Client: My target is the putative catalytic core domain protein of a MazG NTP pyrophosphohydrolase from Lactobacillales. The site is mostly helical, mixing charged and hydrophobic side chains.

Target sequence: MQTMKRLVEEVEYYIDKTNQLTLIDNYEIMYHLLDNLGDLSRAIRSLTFSKDQQHTQSINVYIMNNAIGDMLYLLILLSRKKGCSFMFDTEIKDATDPLYHLVVLLEKIYANLDKDGWKEEQRWIAEIVGTLRQIATKYDFALEECLSNRIDKF

Starting minibinder: GKKKALKKIQKILDENDPSGSDSEELFRIASLLFSFVRDNYDDLDDDDLAYDVIRLYDAAKEAFPFRVKGPKEEEAKKLLKKIRKKVKELL

Consultant: Every structure here is predicted, and every binding outcome is inferred from those models, never measured.

Client: What about F66H+R67K? Binder Phe66 rests on target Ile24, Tyr73 and Leu74, while Arg67 engages target Glu28 and the Leu23 backbone.

Consultant: Computed binding goes down, and no reliable pose emerges. Either substitution could be responsible. The start remains our reference, the best design so far.

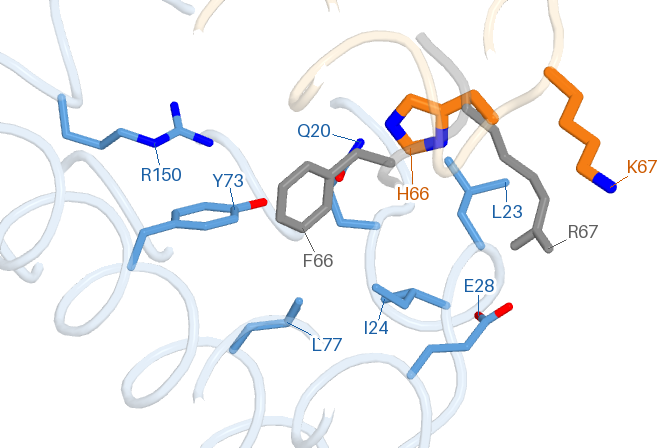
F66H+R67K overlaid on the earlier pose near target Ile24, Glu28 and Tyr73, with old side chains gray, new ones orange and target residues blue. In every panel, a dashed line is a polar contact in that particular model; the text counts only contacts that most of the models share.

Client: And R38M+D58Q? Binder Arg38 lies against target Arg42, and Asp58 bonds with target Asn66 and Lys153.

Consultant: This candidate is predicted to bind better and becomes the reference. Met38 contacts target Ile63, and Gln58 hydrogen-bonds to target Asp70. Relieving repulsion between the arginines may help, though neither substitution is isolated.

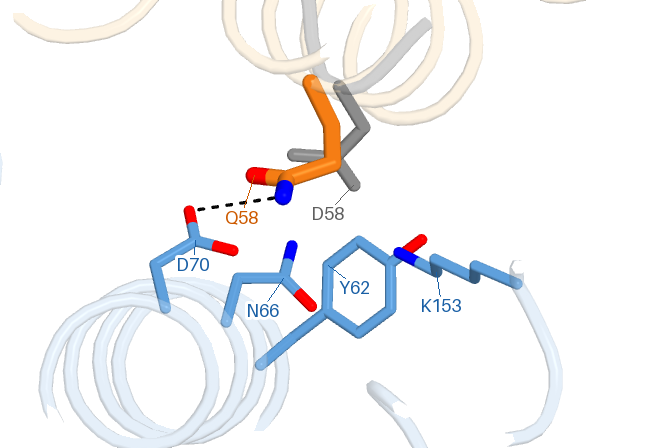
D58Q beside target Asn66, Asp70 and Lys153.

Client: How about M38R+F66Y? Met38 touches target Ile63, and Phe66 now touches target Leu23, Ile24 and Leu77.

Consultant: It is predicted to bind worse. Tyr66 meets target Leu74, while Arg38 again crowds target Arg42, plausibly restoring the repulsion.

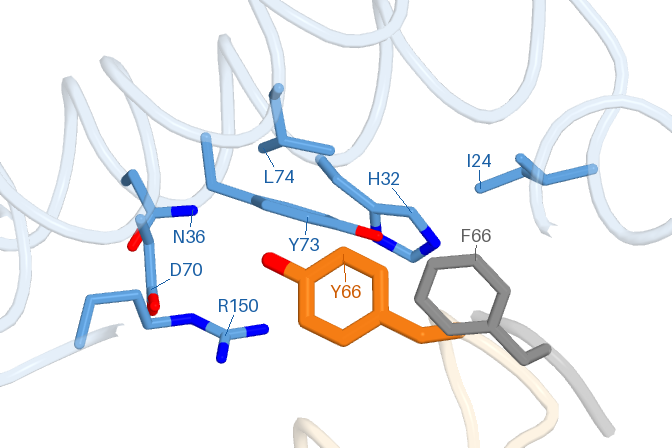
F66Y among target His32, Asp70 and Leu74.

Client: And F34Y+Q58D? Phe34 leans on target Ile63, and Gln58 contacts target Asn66 and Asp70.

Consultant: Computed binding goes down. Tyr34 shifts to target Asp39, and Asp58 regains target Lys153 but sits near Asp70. Lost hydrophobic contact or neighboring acids could explain it.

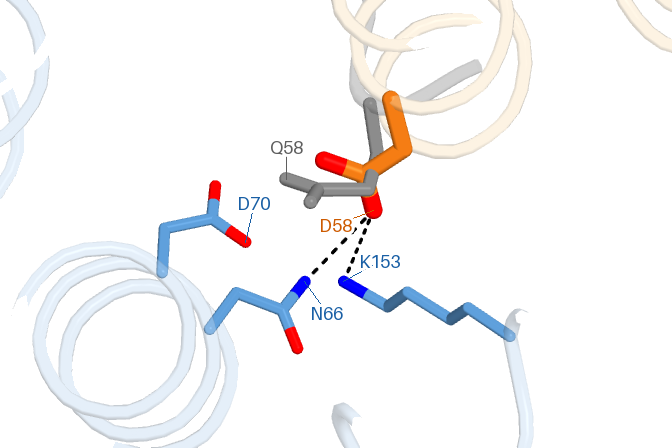
Q58D near target Asn66, Asp70 and Lys153.

Client: What of Y41R+K61Q? Tyr41 covers target His55, Thr56 and Ile59, while Lys61 bonds with target Asn36, Asp39 and Asp70.

Consultant: This one is predicted to bind far worse, without a dependable pose. Giving up both an aromatic surface and a complementary charge probably costs too much.

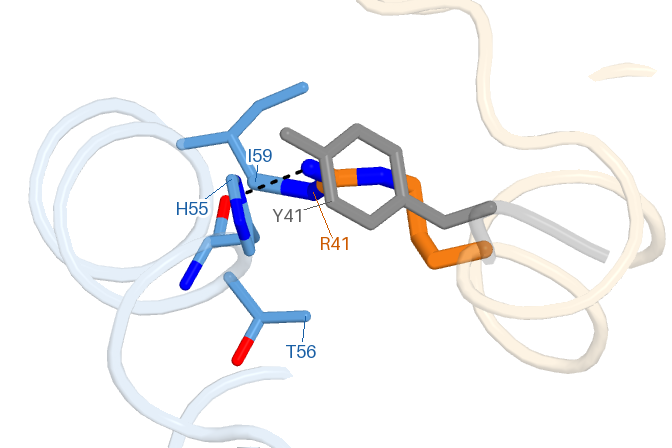
Y41R by target His55, Thr56 and Ile59.

Client: And F27R+V68F? Phe27 only grazes target Asp35, as Val68 does target Leu23.

Consultant: Computed binding holds about level, so the reference stays. Arg27 forms a salt bridge with target Asp35, and Phe68 finds no lasting partner. A peripheral charge pair may barely repay the water it displaces.

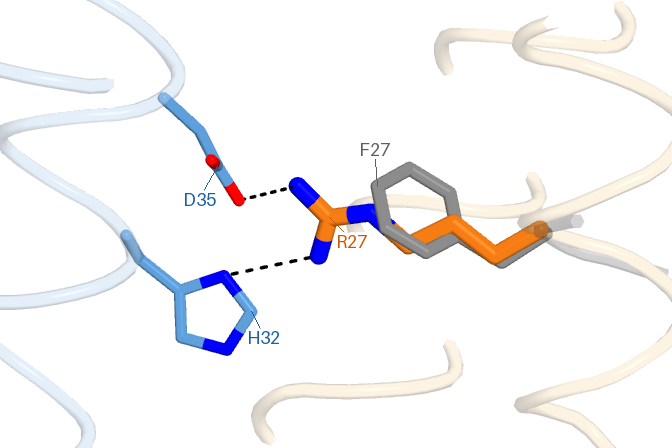
F27R near target His32 and Asp35.

Client: How does M38H+A50Y fare? Met38 sits on target Ile63, and Ala50 hardly reaches target Ile59.

Consultant: Computed binding goes down sharply, and the pose is uncertain. Histidine may be too polar there, or tyrosine too bulky, but no contacts settle it.

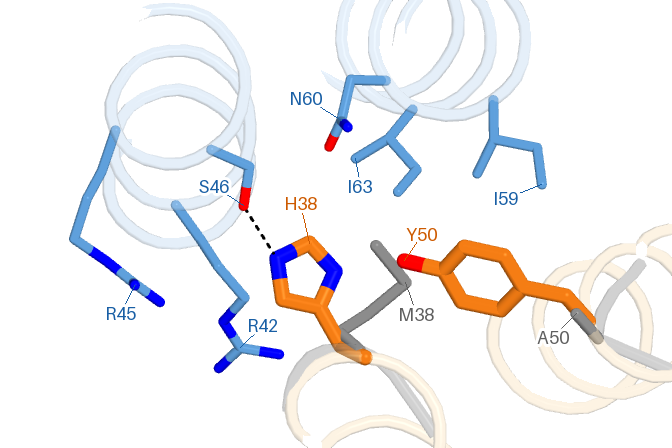
M38H+A50Y around target Arg42, Ile59 and Ile63.

Client: And K61D+P65N? Lys61 engages target Asn36, Asp39 and Asp70, and Pro65 rests against target His32.

Consultant: The candidate is predicted to bind worse. The Asn65 backbone hydrogen-bonds to target His32, but Asp61 loses the salt bridges and faces target Asp70. Charge reversal is the likelier cause.

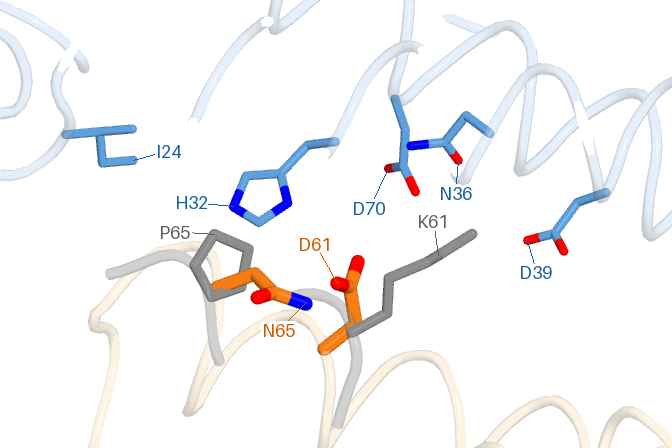
K61D+P65N with target His32, Asp39 and Asp70.

Client: What about Q58D+K61S? Both old residues bond with target Asp70, Gln58 also touching target Asn66, and Lys61 target Asn36 and Asp39.

Consultant: Computed binding goes down. Asp58 bonds with target Asn66 and Lys153, but Ser61 holds nothing steadily, presumably being too short and lacking the charge.

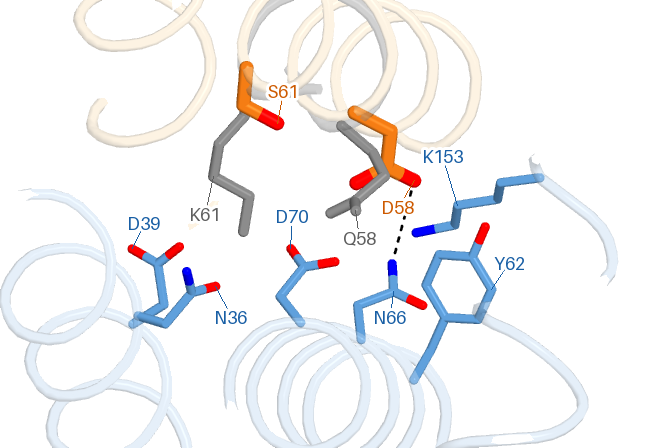
Q58D+K61S near target Asp39, Asn66 and Asp70.

Client: And F27Y+S35D? Phe27 skims target Asp35, and binder Ser35 hydrogen-bonds to target Arg42.

Consultant: It is predicted to bind about as well, and is not kept. Tyr27 reaches target His32 and Asp35, while binder Asp35 pairs with target Arg42, perhaps just trading one polar interaction for another.

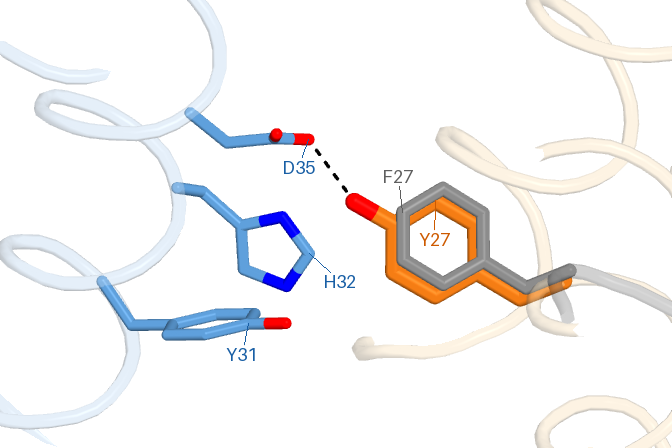
F27Y beside target Tyr31, His32 and Asp35.

Client: What of P65N+F66Y? Pro65 touches target His32, and Phe66 target Leu23, Ile24 and Leu77.

Consultant: Computed binding goes up greatly, making this the reference. Asn65 adds a backbone hydrogen bond to target His32. Tyr66 nestles against target His32, Asp70 and Leu74, hydrogen-bonding to Asn36 and Asp70. Each substitution appears earlier in a losing pair, so either their partners mask a benefit, or removing proline helps the tyrosine settle.

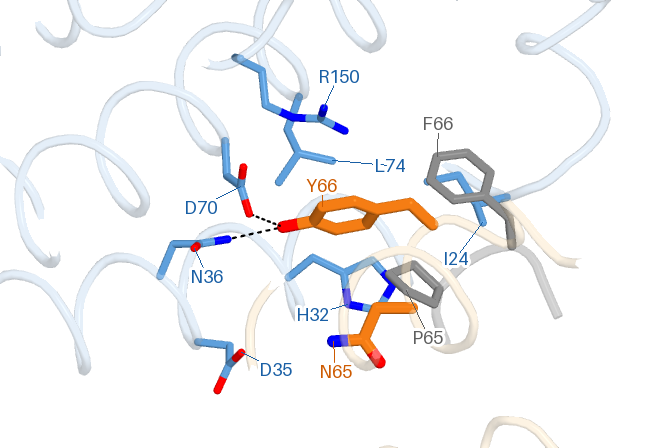
P65N+F66Y among target His32, Asn36, Asp70 and Leu74.

Client: And N65Q+K72Y? Asn65 contacts target His32, and Lys72 bonds to the backbone of target Lys153.

Consultant: It is predicted to bind far worse. Both contacts survive, and Gln65 adds target Asp35. Elsewhere, binder Asp39 and Gln58 lose their bonds to target Arg42 and Asp70, respectively, but the contacts hardly explain so large a drop.

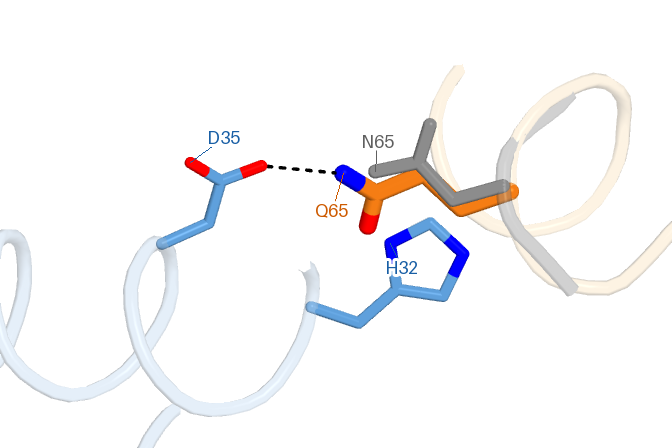
N65Q by target His32 and Asp35.

Client: How about M38L+V68L? Met38 now lies against target Arg42 and Ile63, and Val68 brushes target Tyr14.

Consultant: Computed binding is essentially unchanged, and the reference stands. Leu38 keeps both partners and Leu68 stays marginal, suggesting leucine can stand in for methionine.

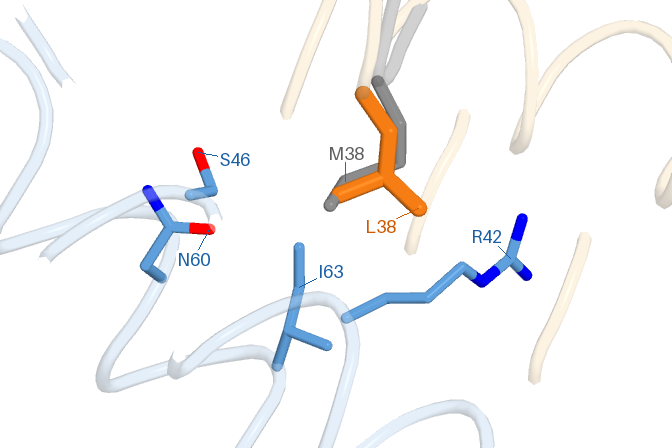
M38L near target Arg42 and Ile63.

Client: And Y41T+Q58H? Tyr41 covers target His55, Thr56 and Ile59, while Gln58 meets target Asn66, Asp70 and Lys153.

Consultant: Computed binding goes down steeply, leaving no trustworthy pose. Both candidates lacking Tyr41 suffer badly, hinting that its ring matters, though neither changes it alone.

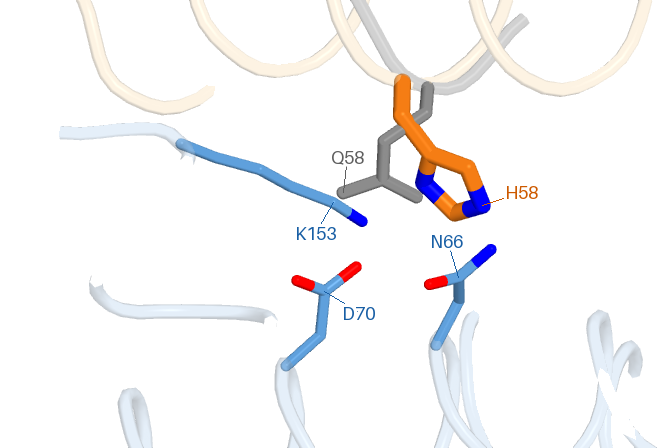
Q58H beside target Asn66, Asp70 and Lys153.

Client: What about E62L+R67M? Glu62 pairs with target Arg150, near Asp70 and Lys153. Arg67 pairs with target Glu28 and lies along Leu23 and Ile24.

Consultant: This candidate is predicted to bind much worse. Leu62 keeps only target Lys153, and Met67 has no stable contact. Losing the salt bridges is the probable cause.

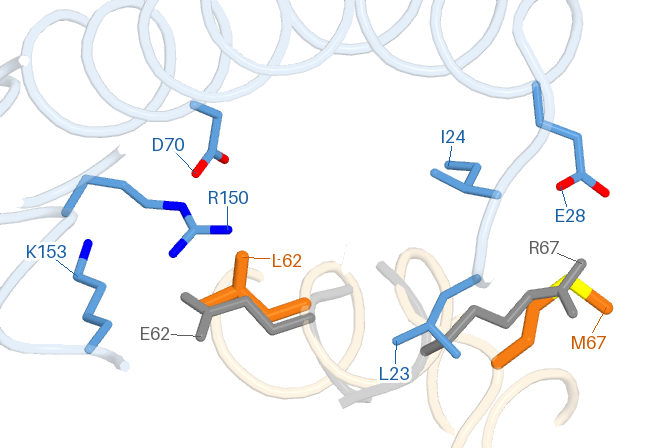
E62L+R67M with target Ile24, Glu28 and Arg150.

Client: And S35E+N65R? The Ser35 and Asn65 backbones bond to target Arg42 and His32, respectively.

Consultant: Computed binding goes down. Glu35 forms a salt bridge with target Arg42, and Arg65 with target Asp35 while retaining His32. These contacts leave the decline unexplained.

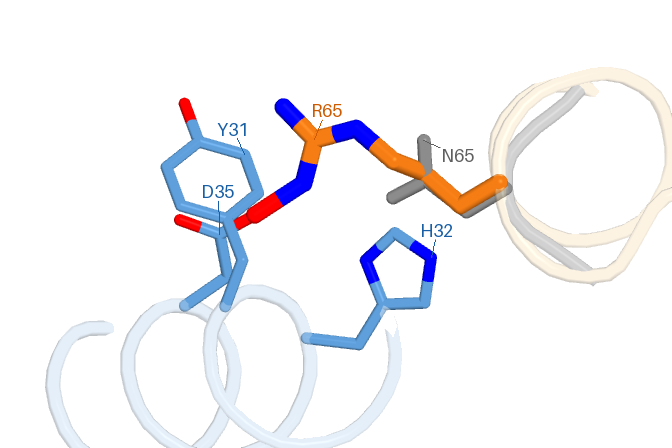
N65R near target Tyr31, His32 and Asp35.

Client: How does M38I+R67Y fare? Met38 touches target Arg42 and Ile63, and Arg67 target Leu23, Ile24 and Glu28.

Consultant: It is predicted to bind far worse. Those partners remain, but Tyr67 offers target Glu28 a hydrogen bond instead of a salt bridge, and binder Glu62 loses its bridge to target Arg150. Lost charge pairing seems likely, though isoleucine's branching could contribute.

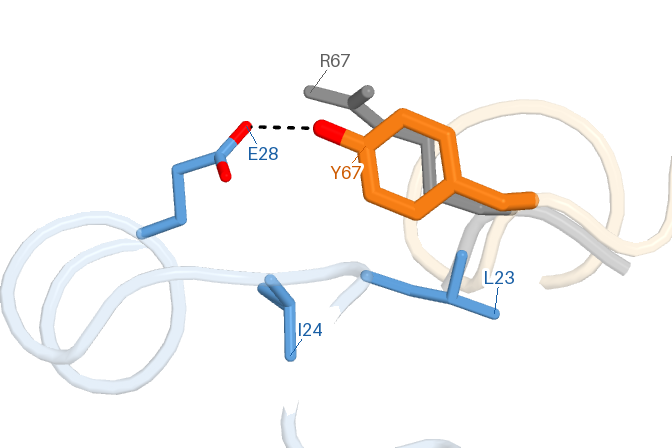
R67Y by target Leu23, Ile24 and Glu28.

Client: Which design is best overall?

Consultant: The one carrying R38M+D58Q+P65N+F66Y, which is predicted to bind far better than the start, with a confidently modelled interface.

Its sequence: GKKKALKKIQKILDENDPSGSDSEELFRIASLLFSFVMDNYDDLDDDDLAYDVIRLYQAAKEAFNYRVKGPKEEEAKKLLKKIRKKVKELL

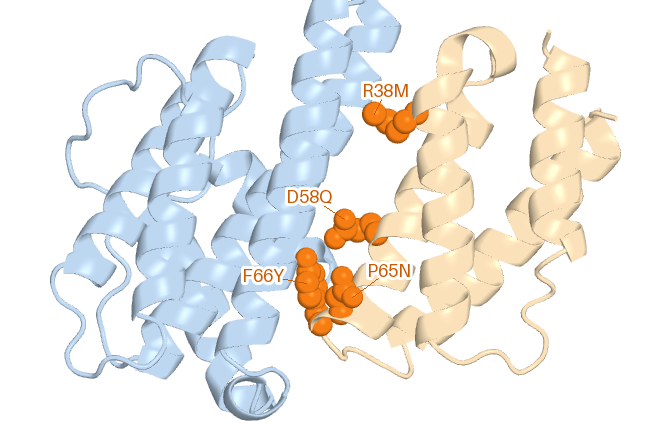
The final complex, with the target pale blue, the binder pale orange and side chains that differ from the start as orange spheres.

Client: So what does this target want from a binder?

Consultant: The predictions favor hydrophobic cover around target Ile59, Tyr62 and Ile63, supplied by binder Phe34, Tyr41, Tyr51 and Ile54, plus methionine or leucine at 38. Around target Asp70, they favor neutral Gln58, positive Lys61 and hydrogen-bonding Tyr66, with Asn65 alongside at target His32. Binder Glu62 and Arg67 provide opposite charges for target Arg150 and Glu28.

They disfavor arginine at binder position 38, acids at 58 or 61, and losing the ring at 41 or the arginine at 67. Extra salt bridges from binder positions 27, 35 or 65 bring no computed gain. Since the substitutions all come in pairs, each single-position preference remains an inference.